# Reshaping a minibinder against toxin CcdB

The target was toxin CcdB from Marivita.

Target sequence: MARQFDVYRTTNDTYVLVLQSDTFDSLATRVVARLVPDDWPDPPLKNLSPKLALGDISLRVQMTQMATLTRQELGTYIGSAAHQRDEIIRATDLLLTDY

Starting binder: SMSAREIFRALLEKAEEIVERGLPKTREEQVLFQKFLALATIWGTDPDEDRALRIFRRNPKLRRVLRELAAFAEAYGFPELARALREV

The predicted pose of the binder on its target:
């Protein structure tokens, strides 16, 4: 089950954050944003790259790197970033208005 | 007239169709597609749908985004969605 703000390691060995609302869970695909390691060279729009903490793993959201994946492509569940929803939503707002 | 939730669901369904058609093809279209996905998923999680619509109506930058996305929807053959986006 892929819920909003869940983090997966995809079948292509990348990390992604599920952005799709749970109210649309009947759809065959999920909108995701790519996650990169915390030490990744970030673009100058750092407010678009909130930092997520998932146990011992530290990742950054690349909000400009969204994709639509099937549930099979999502791969392995890693954890949930739901406790950081406000930071994630703020970054999405900035993408809509400032990028 | 479509509610905010109906608009967001339609955006998600058309996003699937756009990808299945092998689109978008240009960098500018990809940026608009990213905004299309962002609108469809994040704003659709707001428990107060009327608040989401009021934010769009009150913010000139967001209204410009809605007009850009309406033109995008029209160009890809989704005239009912385009009209709904223009009427927010």
């Amino acid at each position: 089950m892929a819920r909003q703000f869940d983090v997966y390691r995809t079948t292509n060995d990348t990390y992604v954050l599920v952005l799709q609302s749970d109210t649309f869970d009947s759809l065959a695909t999920r909108v995701v944003a790519r996650l990169v390691p915390d030490d990744w060279p970030d673009p100058p729009l750092k407010n678009l790259s909130p930092k997520l903490a998932l146990g011992d793993i530290s990742l950054r959201v690349q909000m400009t790197q969204m994709a639509t994946l099937t549930r099979q492509e999502l791969g392995t569940y890693i954890g949930s970033a739901a406790h950081q929803r406000d930071e994630i939503i703020r970054a999405t707002d900035l993408l809509l208005t400032d990028y | 007239s479509m509610s905010a939730r109906e608009i967001f669901r339609a955006l998600l369904e058309k996003a699937e169709e756009i990808v299945e058609r092998g689109l978008p093809k240009t960098r500018e279209e990809q940026v608009l597609f990213q905004k299309f996905l962002a609108l469809a998923t994040i704003w659709g999680t707001d428990p107060d749908e009327d608040r989401a619509l009021r934010i769009f109506r009150r913010n000139p930058k967001l209204r410009r985004v809605l007009r850009e996305l309406a033109a995008f929807a029209e160009a890809y053959g989704f005239p009912e969605l385009a009209r709904a986006l223009r009427e927010v």

All structures and binding outcomes described here were predicted by computer, and none was measured in an experiment.

## 1. Gly44 to asparagine

The first design put asparagine in place of the binder's Gly44, and the modelled interaction got much weaker. The glycine, on helix 2, had just brushed the target's Ser21 and Thr23. With asparagine, the binder could not be placed reliably. Glycine has no side chain, so there may have been little room to add one.

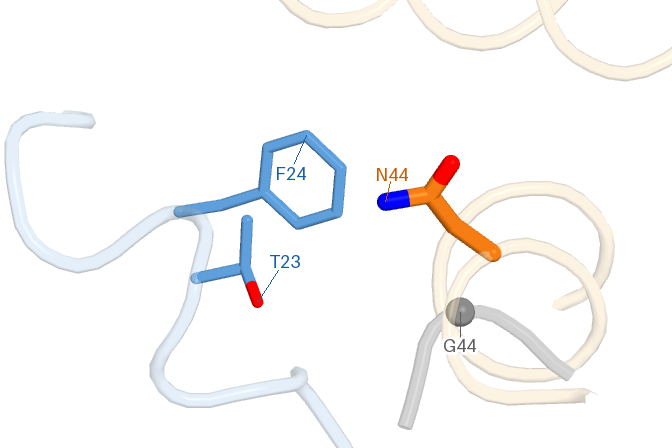
Asparagine (orange) in place of the binder's Gly44 (gray), with the target's Thr23 and Phe24 in blue. Each close-up shows one of several predicted models, with close polar atoms joined by dashes; only those that persist from model to model count as bonds in the text.

## 2. Leu39 to lysine

Lysine in place of Leu39, also on helix 2, weakened the modelled interaction relative to the start. The leucine had grazed the target's Leu96, whereas the variant's position was uncertain. A charged side chain was plausibly a poor neighbour for that greasy residue.

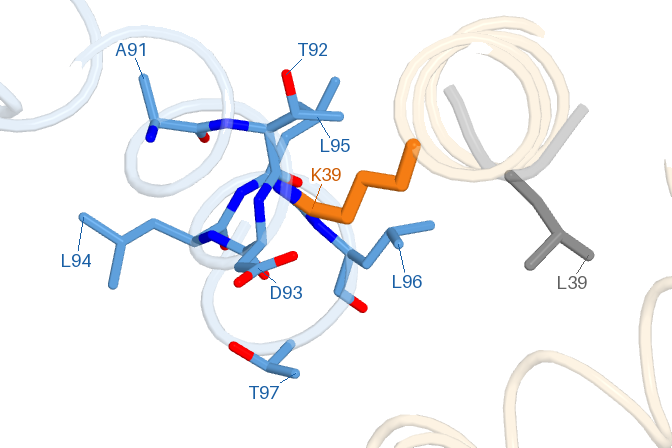
Lysine in place of Leu39, overlaid on the earlier design's pose, with the target's Ala91 through Thr97.

## 3. Arg9 to leucine, Lys61 to alanine

With leucine in place of Arg9 and alanine in place of Lys61, the modelled interaction became weaker. Arg9, on helix 1, had rested against the target's Phe24. Lys61, on helix 4, had touched the target's Thr97 and formed a salt bridge with its Asp98. No dependable arrangement emerged, and neither swap could be blamed individually.

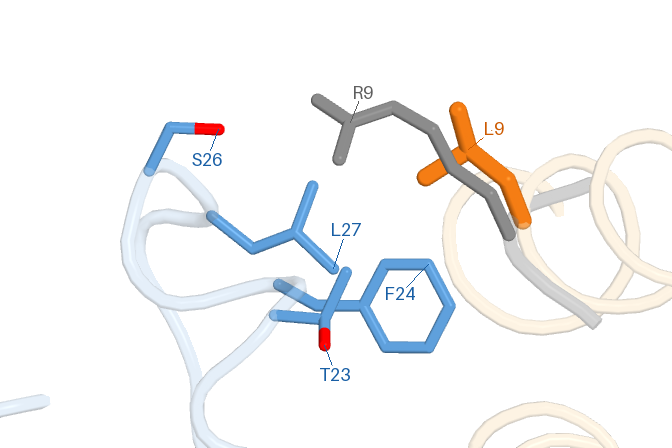
Leucine in place of Arg9, with the target's Thr23, Phe24, Ser26 and Leu27.

## 4. Glu16 to isoleucine, Leu37 to serine

This design combined isoleucine in place of Glu16 with serine in place of Leu37, and its modelled interaction was weaker. Glu16, on helix 1, had met the target's Thr29, while Leu37, on helix 2, had covered the target's Val31 and Met66. Losing that nonpolar cover was a possible cause, but the swaps came together and the new complex was uncertain. The start remained the running best.

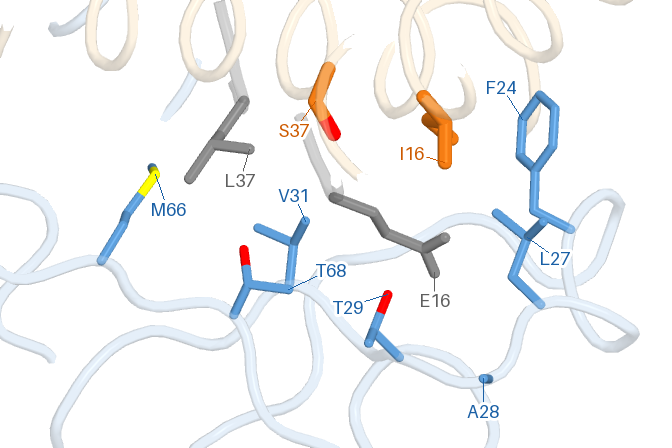
Serine in place of Leu37 and isoleucine in place of Glu16, with target residues including Thr29, Val31 and Met66.

## 5. Thr41 to valine, Lys61 to glutamine

Valine in place of Thr41, together with glutamine in place of Lys61, made the modelled interaction stronger. On helix 2, valine kept threonine's contact with the target's Leu19 and exchanged the target's Val31 for Thr92. Replacing a hydroxyl with a methyl may have suited this largely nonpolar spot.

Gln61 gave up the salt bridge to the target's Asp98 but stayed against its Thr97 and hydrogen-bonded to that residue's backbone. The binder's Phe8 also reached the target's Thr23, and the binder's Thr45 gained a hydrogen bond to the target's Gln4. Neither swap could take sole credit, and both entered the running best.

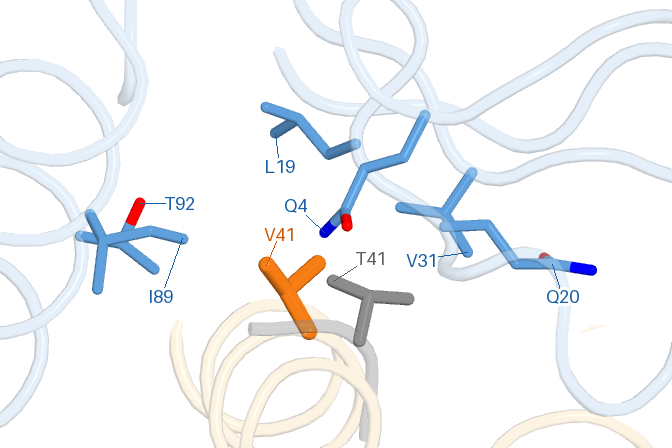
Valine in place of Thr41, with target residues including Leu19, Val31 and Thr92.

## 6. Leu37 to phenylalanine

Phenylalanine in place of Leu37 left the modelled interaction far weaker than that of the running best. Leucine had fitted against the target's Val31 and Met66, but the variant found no convincing placement. Both side chains are hydrophobic, which suggested that the ring's size or shape was the problem.

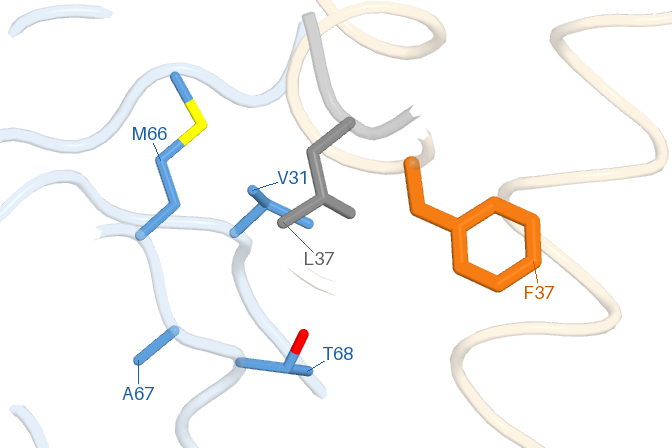
Phenylalanine in place of Leu37, with the target's Val31, Met66, Ala67 and Thr68.

## 7. Leu12 to serine, Gly44 to leucine

Next came serine in place of Leu12 and leucine in place of Gly44. The modelled interaction weakened sharply. Leu12, on helix 1, had lain against the target's Gln20 and Leu27, and the backbone of Gly44 had hydrogen-bonded to the target's Ser21. Lost packing, crowding or both could have been responsible, though the new contacts were too uncertain to read.

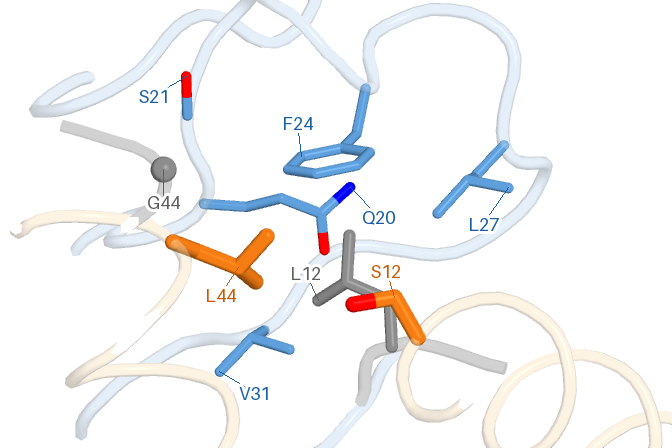
Serine in place of Leu12 and leucine in place of Gly44, with target residues including Gln20, Ser21 and Leu27.

## 8. Thr45 to asparagine

Asparagine in place of Thr45 gave a much weaker modelled interaction. This helix 2 threonine had both hydrogen-bonded to the target's Gln4 and leaned on its Ile89. The variant had no reliable pose. Asparagine can form hydrogen bonds too, but perhaps lacked the compact, branched shape needed for both jobs.

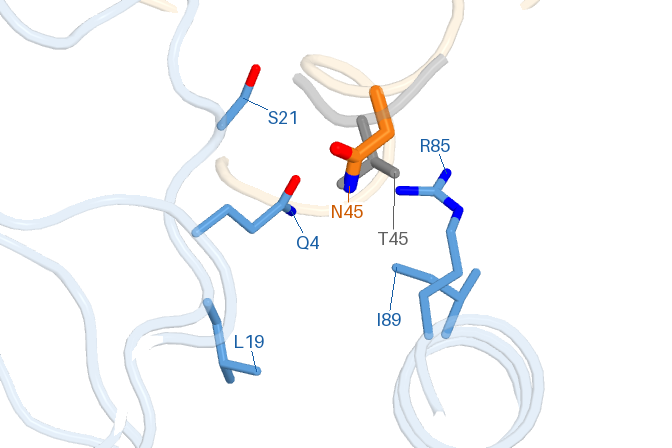
Asparagine in place of Thr45, with target residues including Gln4, Ser21 and Ile89.

## 9. Arg9 to glutamate

With glutamate in place of Arg9, the modelled interaction got weaker. Both side chains rested against the target's Phe24, so the contacts did not explain the loss. The reversal of charge may have played a part.

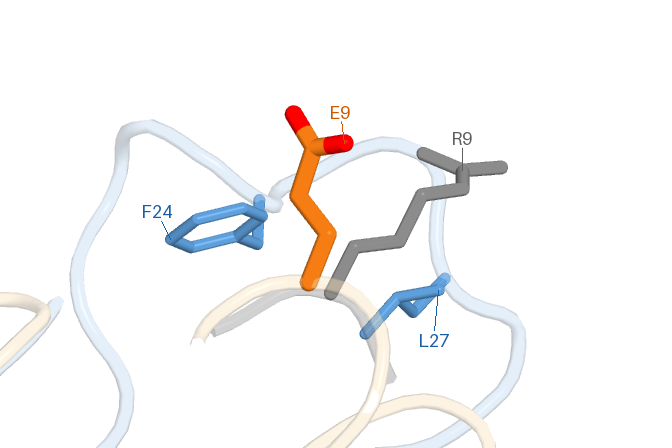
Glutamate in place of Arg9, with the target's Phe24 and Leu27.

## 10. Val65 to phenylalanine

Putting phenylalanine in place of Val65, on helix 4, greatly weakened the modelled interaction. Valine had sat against the target's Leu96, and after the swap the binder's position was unclear. The ring was probably too bulky for the space valine had filled.

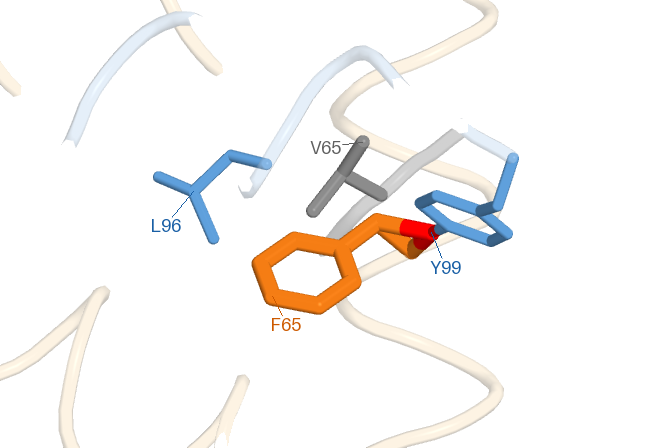
Phenylalanine in place of Val65, with the target's Leu96 and Tyr99.

## 11. Leu62 to tyrosine

Tyrosine in place of Leu62, also on helix 4, strengthened the modelled interaction. Leucine had only skimmed the target's Thr97. Tyrosine pressed against the target's Leu96 and Thr97 and hydrogen-bonded to its Asp93. The longer reach and polar tip apparently outweighed the losses nearby: the binder's Phe56 left the target's Leu96, and the binder's Gln61 lost its bond to the target's Thr97 backbone. The swap joined the running best.

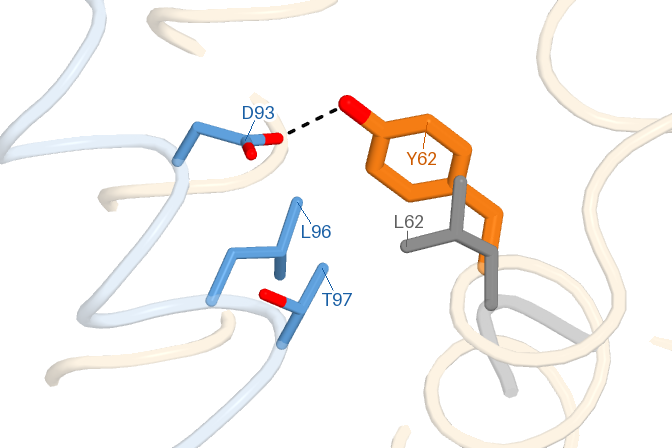
Tyrosine in place of Leu62, with the target's Asp93, Leu96 and Thr97.

## 12. Leu12 to serine

Serine in place of Leu12, this time alone, made the modelled interaction much weaker. Where leucine had nestled against the target's Gln20 and Leu27, serine hardly reached them. The binder's Lys35 and Ala38 also lost packing against the target's Tyr99 and Leu95, respectively. Position 12 seemed to need nonpolar bulk, and this swap alone could have accounted for the drop in design 7.

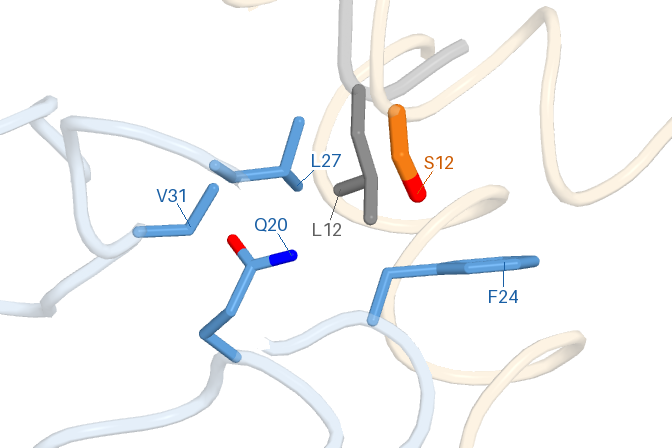
Serine in place of Leu12, with the target's Gln20, Phe24, Leu27 and Val31.

## 13. Phe8 to alanine

With alanine in place of Phe8, on helix 1, the modelled interaction became much stronger. Phenylalanine had contacted the target's Thr23 and Phe24, and alanine kept only Phe24. The binder's Leu12 and Phe56 regained the target's Phe24 and Leu96, respectively. Meanwhile, the binder's Leu37, Ala38 and Tyr62 lost their respective contacts with the target's Ala67, Leu95 and Leu96.

These exchanges did not clearly explain so large a gain, although removing the ring may have let helix 1 settle more comfortably. This design became the running best.

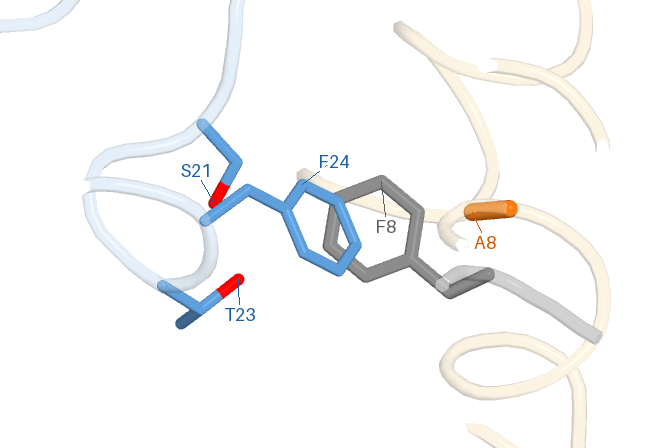
Alanine in place of Phe8, with the target's Ser21, Thr23 and Phe24.

## 14. Glu16 to alanine

Alanine in place of Glu16 left the modelled interaction about the same. Glutamate had touched and hydrogen-bonded to the target's Thr29, while alanine only brushed the target's Thr29 and Thr68. The binder's Leu37 regained the target's Ala67, so the lost bond was perhaps offset, or worth little. The swap was not kept.

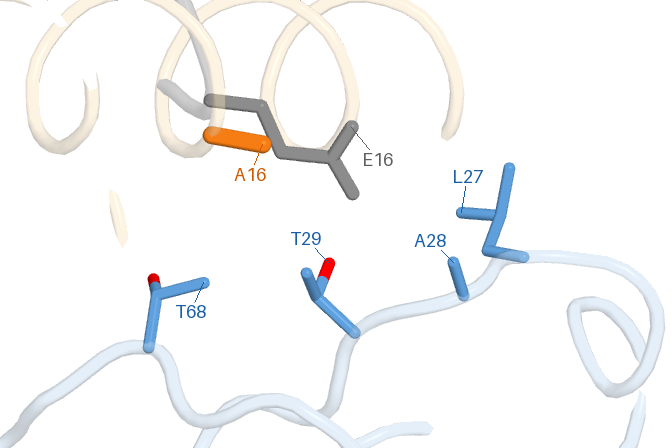
Alanine in place of Glu16, with the target's Leu27, Ala28, Thr29 and Thr68.

## 15. Leu39 to valine

A design with valine in place of Leu39 had an essentially unchanged modelled interaction. Valine kept leucine's contact with the target's Leu96, suggesting that a smaller nonpolar residue was enough. The binder's Tyr62 regained that same target residue, while the binder's Lys35 lost its hydrogen bond to the target's Tyr99 backbone. The running best kept leucine.

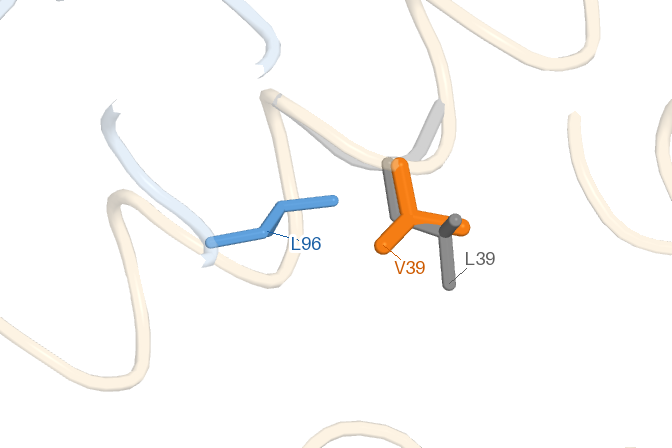
Valine in place of Leu39, with the target's Leu96.

## 16. Ala40 to arginine

Arginine in place of Ala40, on helix 2, produced a far weaker modelled interaction. Alanine had made only glancing contact with the target's Phe24, and the variant had no trustworthy placement. Light contact did not necessarily mean spare room for a long, charged side chain.

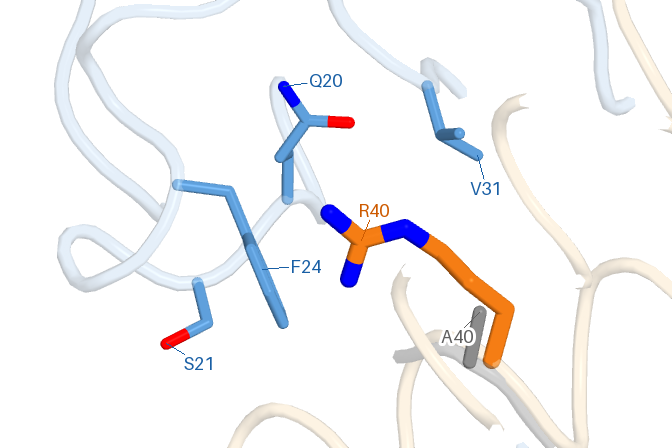
Arginine in place of Ala40, with the target's Gln20, Ser21, Phe24 and Val31.

## 17. Thr45 to proline

With proline in place of Thr45, the modelled interaction got much weaker. Proline rested on the target's Ser21, giving up threonine's hydrogen bond to the target's Gln4 and contact with its Ile89. A contact gained between the binder's Arg5 and the target's Thr23 did not compensate. Lacking a backbone amide hydrogen, proline may also have disturbed helix 2.

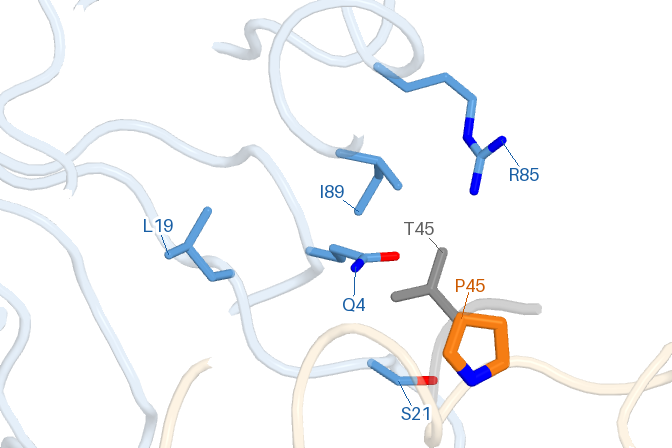
Proline in place of Thr45, with target residues including Gln4, Ser21 and Ile89.

## The resulting binder

Design 13 was the best overall, with a much stronger modelled interaction than the start. It carried alanine in place of Phe8, valine in place of Thr41, glutamine in place of Lys61 and tyrosine in place of Leu62.

Final binder: SMSAREIARALLEKAEEIVERGLPKTREEQVLFQKFLALAVIWGTDPDEDRALRIFRRNPQYRRVLRELAAFAEAYGFPELARALREV

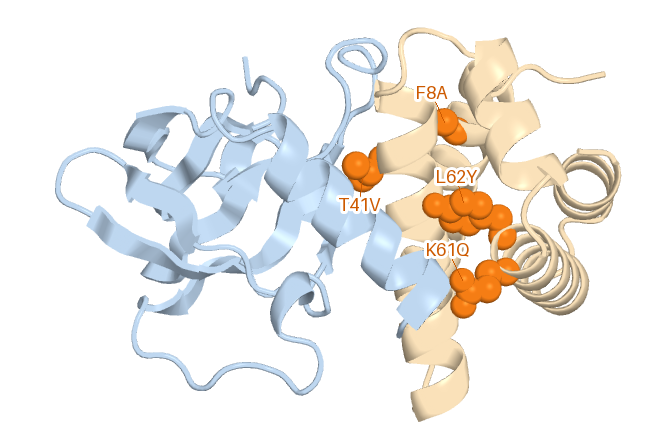
The final complex, with the target in pale blue, the binder in pale orange and side chains that differ from the start as orange spheres.

## What this target wants from a binder

The predictions favored a largely nonpolar face on helix 2: Leu37 against the target's Val31 and Met66, Val41 against its Leu19 and Thr92, and Ala38, Ile42 and leucine or valine at position 39 against its Leu96. Hydrogen bonds flanked this face, from the binder's Gln34 and Lys35 to the target's backbone, and from the binder's Gly44 and Thr45 to the target's Ser21 and Gln4.

On helix 1, they favored a small Ala8, a larger nonpolar Leu12 and Arg9 around the target's Phe24, while position 16 tolerated alanine. On helix 4, they favored Tyr62 reaching the target's Asp93 and a compact Val65 beside its Leu96. Gln61 and Val41 were supported only as a pair.

The swaps to avoid, by these predictions, were phenylalanine at binder positions 37 and 65, long positive side chains at 39 and 40, glutamate at 9, serine at 12, and the tested replacements for Gly44 and Thr45.